# Designing a minibinder for a Uma2 family endonuclease

The target is a Uma2 family endonuclease from Jiangellaceae.

Target sequence: MVVVDMPAVELPASSRWWTFDDLLALPESDWRFEIVDGGLLMTPGPGLWHESVSDILRRRLWDALPSGLRILGPVTVDMDPTYLIPDLMVLPHDVVRRGGAKAMAADALIVIEIVSPASASVDRILKPAKYAEAGIPHFWRVEFQPELSLTAYALPEGTSSYTELGTWTAGQTAPIRAPFEVDIDVSELAPDR

Starting binder: MKLYIFGLDDDEDEDEVQIYIPNVTIDEVIEILEAKGLVKNKKNMSKSEKIKKIIEAIEKVLQ

This is the structural model for those sequences.
């Protein structure tokens, strides 16, 4: 981690700098833009491996979804003053039918981040903390380098921190039992399958 | 203002760099970048134009 220190500027109390409207006003870019506590988070756009893993996982979950649920992504989750864009989200069909440019945190049943390699500690620590604080019941993290893995988390009732349910790698099957039942063969997420 | 850069590693693929700009006003970021010679501040810029200049300045710093 490298920190570029710039002179501090006194901040107005309770002022908000980056908003959802700012995201809508952004120019076309190879960067993905998110907002964390009013600050701007810039992430390189996803590569082909990331997109492939996302497509495979989407199809697997689509086949297993109970009636009334949908899987979408990427979709902005409104957790004002934080606005994150999980790669995939499971949410009620009724919410999808209403439309709109973003989902509220209360709508999300599962948020899924597909993490590209190399030192994305913000994605591994900060984003899960924000999702849990917002009350999202399930969070999954998929990593594909150096090794393909799926880690599932659940938010215990009345808490604000996720509990890890398990981590599964290629050759293993993730036995997901909530919010619905699905067995995910982790090897099948690989792009060269 | 601290600009946080994650993922810089001489031994790794550098395409996974993440950048965090802390919670400061857009105008304050522009002023700071202008003082460092990274942005030319123009009167009456739209919010979108200001954001574009901030992104361009950050990309220049990363080069």
């Amino acid at each position: 981690m490298v920190v570029v220190d710039m002179p501090a500027v006194e901040l107005p109390a309770s002022s908000r700098w980056w908003t959802f409207d700012d995201l809508l006003a952004l120019p076309e870019s190879d960067w993905r833009f998110e907002i964390v506590d009013g600050g701007l988070l810039m992430t390189p756009g996803p590569g082909l491996w990331h997109e492939s893993v996302s497509d495979i996982l989407r199809r697997r979950l689509w086949d297993a979804l109970p009636s009334g649920l949908r899987i979408l992504g990427p979709v902005t989750v409104d957790m004002d003053p934080t606005y994150l864009i999980p790669d995939l989200m499971v949410l009620p069909h009724d919410v999808v039918r209403r439309g709109g440019a973003k989902a509220m945190a209360a709508d999300a049943l599962i948020v899924i981040e597909i993490v590209s390699p190399a030192s994305a500690s913000v994605d591994r620590i900060l984003k899960p903390a924000k999702y849990a604080e917002a009350g999202i019941p399930h969070f999954w993290r998929v990593e594909f380098q150096p090794e393909l893995s799926l880690t599932a988390y659940a938010l215990p009732e009345g808490t604000s921190s996720y509990t890890e349910l398990g981590t599964w790698t290629a050759g293993q099957t993730a036995p997901i039992r909530a919010p619905f039942e699905v067995d995910i063969d982790v090897s099948e997420l690989a792009p060269d399958r | 203002m601290k600009l946080y850069i994650f993922g810089l590693d001489d031994d790794e693929d550098e395409d996974e760099v993440q950048i965090y700009i802390p919670n400061v006003t857009i105008d304050e970021v522009i002023e700071i970048l202008e003082a460092k010679g990274l942005v030319k501040n123009k009167k009456n810029m739209s919010k979108s134009e200001k954001i574009k200049k901030i992104i361009e300045a950050i990309e220049k710093v990363l080069q």

All structures and outcomes here come from comparing computed predictions, not from measurements.

## The binder's strands, loops and helices

Q: The starting design, our first template, has no reliably predicted pose, so its contacts are unknown. Would you expect F6Y, in binder strand 1, to help it engage the target?

A: No, predicted engagement seems unaffected. The added hydroxyl leaves the pose uncertain.

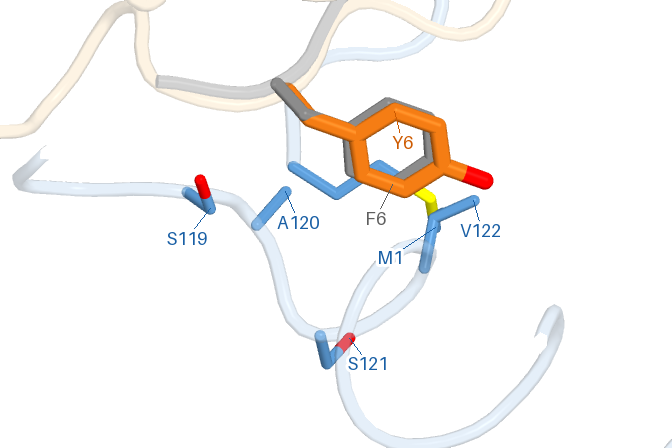
F6Y near target M1 and V122, with the old side chain gray, the new one orange and target residues blue. These views use one predicted model apiece and draw its polar contacts as dashes; some don't hold up in repeat predictions, and the text doesn't count them.

Q: Is the E59L candidate, mutated in helix 2, worse at binding than the template?

A: No, it is predicted to be equivalent. Trading charge for a hydrophobic side chain settles no pose.

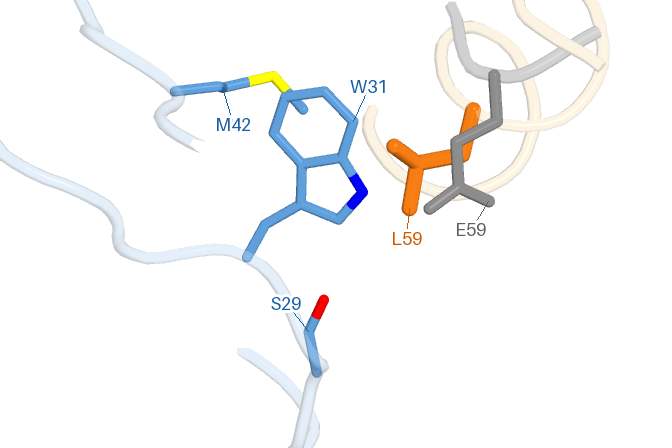
E59L with target S29, W31 and M42.

Q: Following L3F+F6L+P22F+N23D, in strand 1 and a loop, how does the binder compare?

A: It is predicted to bind worse. There are no dependable contacts to explain why.

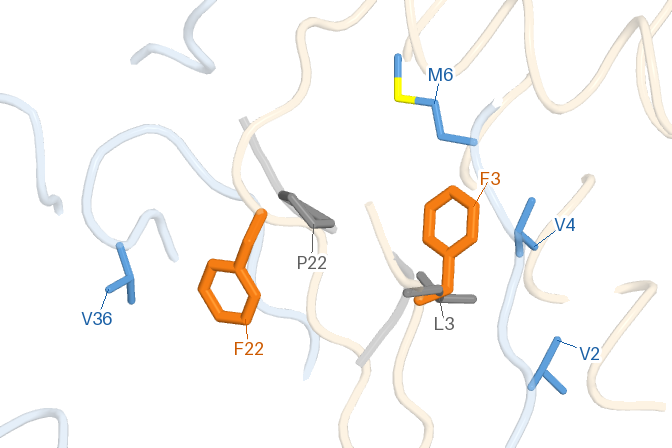
L3F and P22F with target V2, V4, M6 and V36.

Q: Would you expect I21W, which enlarges a strand 2 side chain, to help?

A: No, it should hinder engagement in the model. Tryptophan may be too bulky, though the pose remains uncertain.

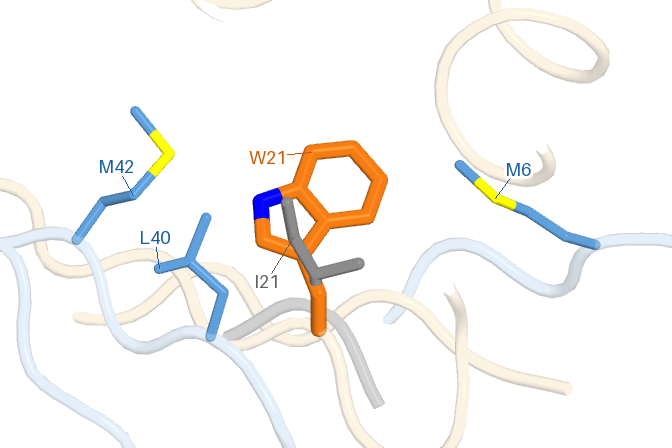
I21W with target M6, L40 and M42.

Q: Is V17M+N23D+E28Q, in two loops and helix 1, worse than the template?

A: Yes, predicted binding is worse. No clear pose emerges, and no single mutation can be blamed.

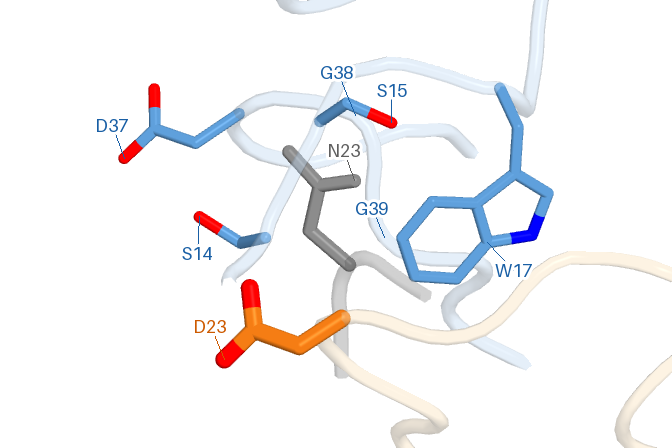
N23D with target W17 and D37–G39.

Q: Following V17I+Y20M+N23Y+E28D, which also alters strand 2, how does binding compare?

A: It is computed to be worse, again without a trustworthy pose to interpret.

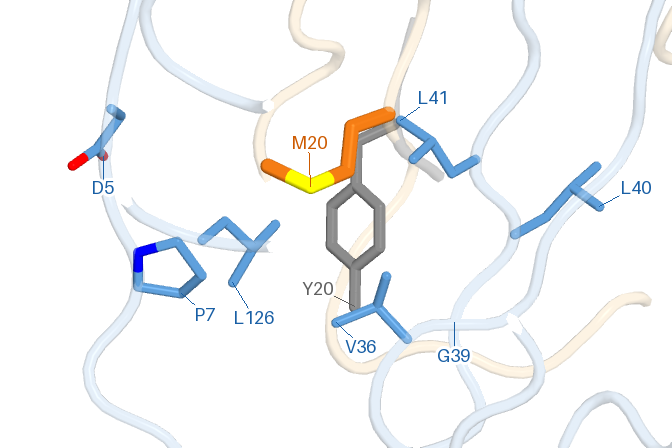
Y20M with target V36 and G39–L41.

Q: Would you expect I5L, in strand 1, to help?

A: No, modelled engagement barely changes. The binder still cannot be placed, so the starting design remains the template.

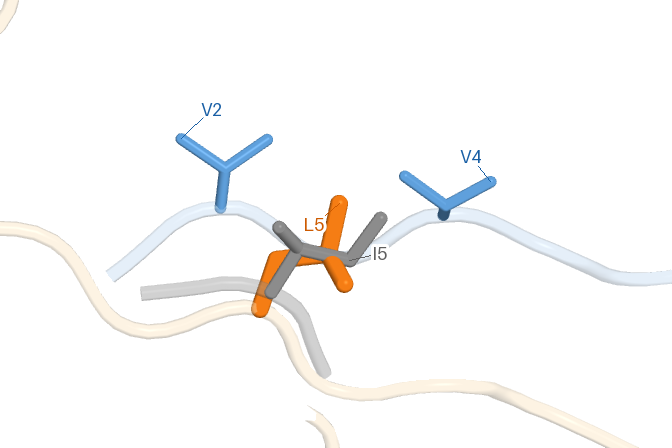
I5L with target V2 and V4.

Q: Is I19V+T25S+I51G, which trims side chains in strand 2, a loop and helix 2, worse than the template?

A: No, it is predicted to be far better, and becomes the template. In a now credible pose, binder V19 forms a backbone hydrogen bond with target M42. Binder S25 hydrogen-bonds to the backbone of target R16 and rests against R16 and W17, while binder G51 grazes target L26 and P27. Less bulk may let the surfaces meet, but the three mutations cannot be credited separately.

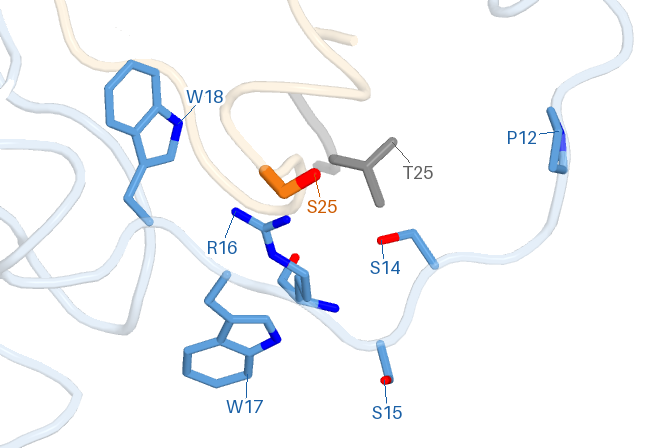
T25S with target R16, W17 and W18.

## Helix 1 and the strands

Q: Binder I26, in helix 1, lies against target W18 and D22. Following I26F, how does binding compare?

A: It is predicted to be better, and this candidate becomes the template. F26 keeps the same partners, but its flat ring probably fits the target's tryptophan better. Elsewhere, binder Q18, E28 and I55 gain contacts with target L41, S14 and L26, respectively, while binder L38 and S48 lose contacts with target M6 and A25.

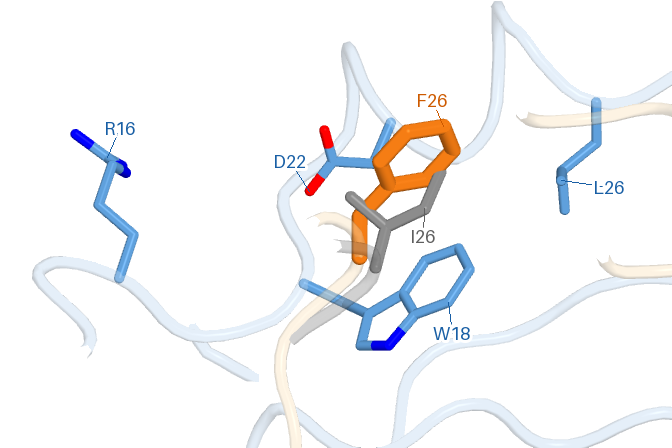
I26F with target W18 and D22.

Q: Binder L3 pairs with the backbone of target V4 and, like binder K36, touches target M6. Binder Q18 contacts target L41 and T43, while loop residue N41 has no steady partner. Would you expect L3I+Q18N+K36E+N41I to help?

A: Yes, the model says it should, and all four mutations enter the template. Binder I3 and E36 keep the old contacts, and I41 still has none. Binder N18 now meets target T43 and S119 and hydrogen-bonds to the backbone of A118. Binder F6, V19 and V29 gain packing against target V122, M42 and W18, respectively, although a few other contacts disappear. The shorter amide may suit the target loop, but its effect is not isolated.

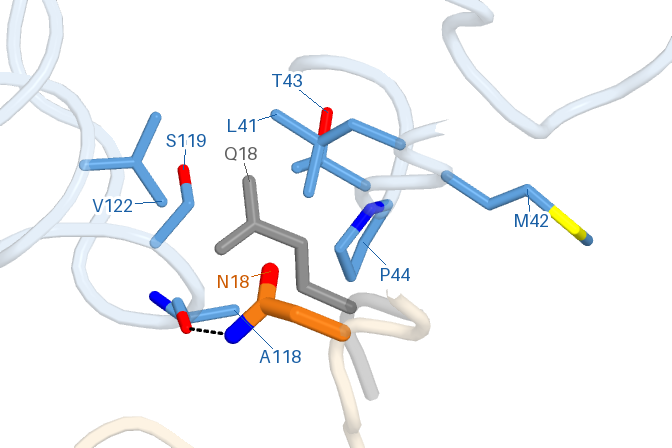
Q18N with target T43, A118 and S119.

Q: Binder I3 contacts target V4 and M6, F26 contacts target W18 and D22, and K52, in helix 2, just brushes target P27. Is I3L+F26I+K52E worse than the template?

A: Yes, it is predicted to be far worse. All three positions keep their partners, but the salt bridge from binder K2 to target D5 goes, as does packing of binder Y20 on target V36 and binder K47 on target D22. New packing elsewhere does not compensate. Losing the ring at binder position 26 plausibly contributes, and reversing the charge at 52 may too.

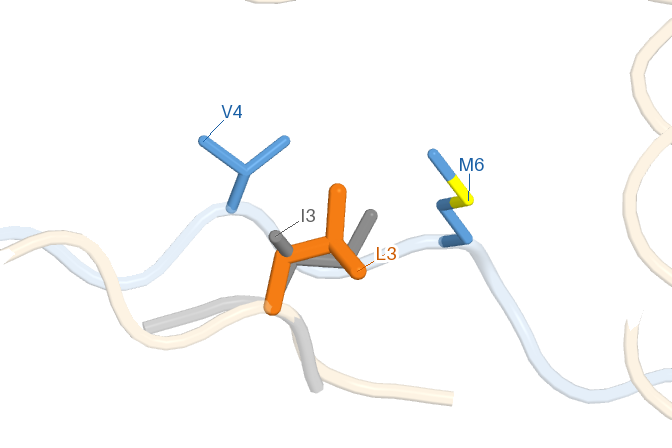
I3L with target V4 and M6.

Q: Binder F6 touches target M1 and V122, N23 has no steady partner, and F26 sits against target W18 and D22. Following F6L+N23R+F26V, how does binding compare?

A: It is predicted to be far worse, and the pose becomes uncertain again. Removing two aromatic rings may cost too much packing, though the arginine could share the blame.

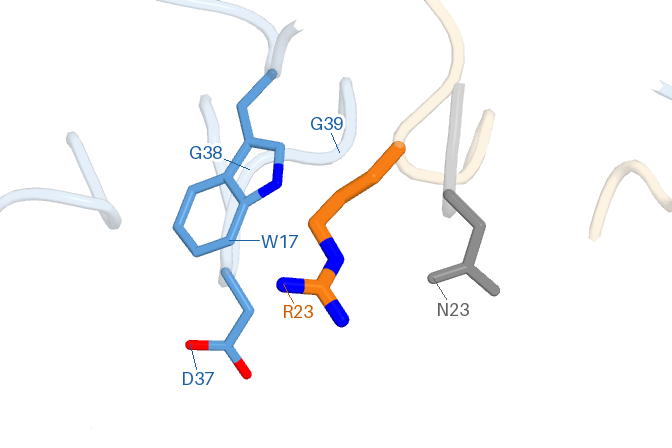
N23R with target W17 and D37–G39.

Q: Binder V29, in helix 1, also touches target W18. Would you expect V29A to help?

A: No, predicted engagement is about the same, and the template stays. Alanine loses the contact, suggesting that it contributes little.

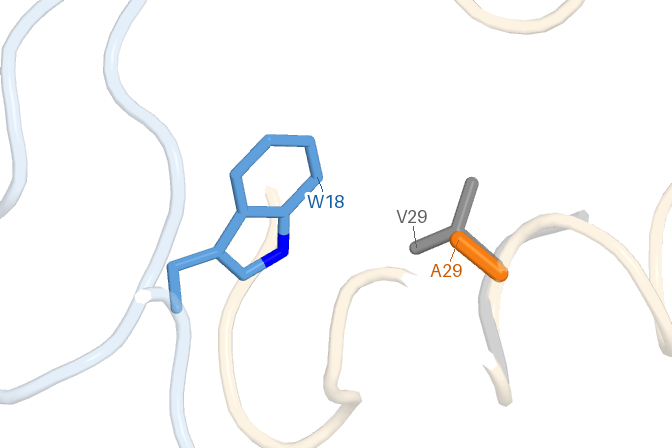
V29A with target W18.

## Strand 1 and the loops

Q: Binder K2 touches target V3 and forms a salt bridge with D5. Binder Y4 covers target M1 and V3, I5 pairs with the backbone of target V2, and L38 touches target M6. Is K2R+Y4L+I5Y+L38V worse than the template?

A: Yes, predicted binding is worse. Binder R2, L4 and V38 have no steady contacts, and Y5 only skims target V4. Helix 1 also loses packing on target M6, L11 and W18, though binder E59 regains target W31. The pairing with the target's N-terminal strand seems to have come apart.

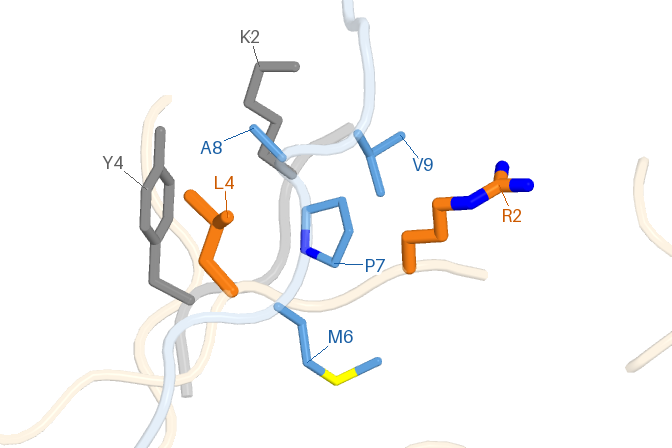
K2R and Y4L with target M6–V9, the old binder laid onto the new pose.

Q: The backbone of binder loop residue V24 hydrogen-bonds to target W18. Following V24W, how does binding compare?

A: It is predicted to be comparable, so the template stays. Tryptophan keeps that bond and reaches target A8 and L11, but the extra contact brings no clear benefit.

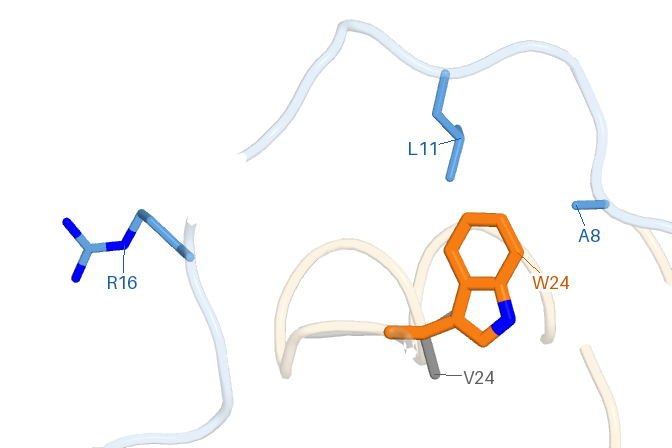
V24W with target A8, L11 and R16.

## What the target wants

The best design carries I19V+T25S+I51G, I26F and L3I+Q18N+K36E+N41I, and is predicted to bind far better than the start.

Final binder: MKIYIFGLDDDEDEDEVNVYIPNVSFDEVIEILEAEGLVKIKKNMSKSEKGKKIIEAIEKVLQ

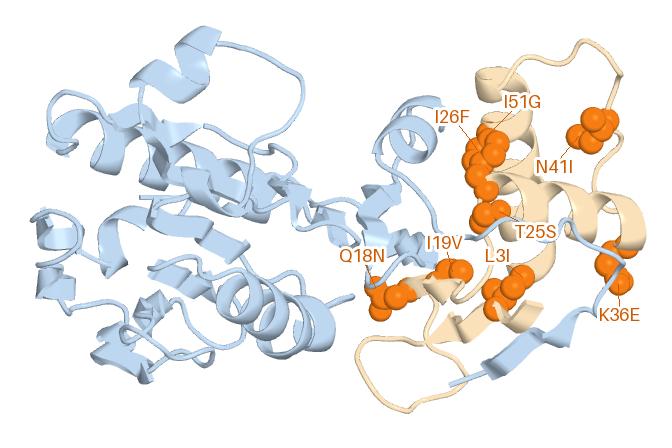
The final complex, with the target pale blue, the binder pale orange and side chains that differ from the start as orange spheres.

The predictions favor backbone pairing along two target stretches: binder M1, I3 and I5 with target M6, V4 and V2, and binder V19 and I21 with target M42 and L40. Binder K2 supplies a positive charge for target D5, while Y4 and F6 provide rings against target M1. Hydrophobic binder I32, L33 and L38 surround target M6, and I55 meets target L26, F33 and M42.

The clearest side-chain preference is phenylalanine at binder position 26, beside target W18. Small residues at binder positions 19, 25 and 51 and asparagine at 18 are also favored, though only as parts of combined changes. Binder positions 24 and 29 tolerate a larger and a smaller residue, respectively.

The predictions argue against smaller aliphatic residues at binder position 26, extensive changes to strand 1 and, less certainly, tryptophan at 21.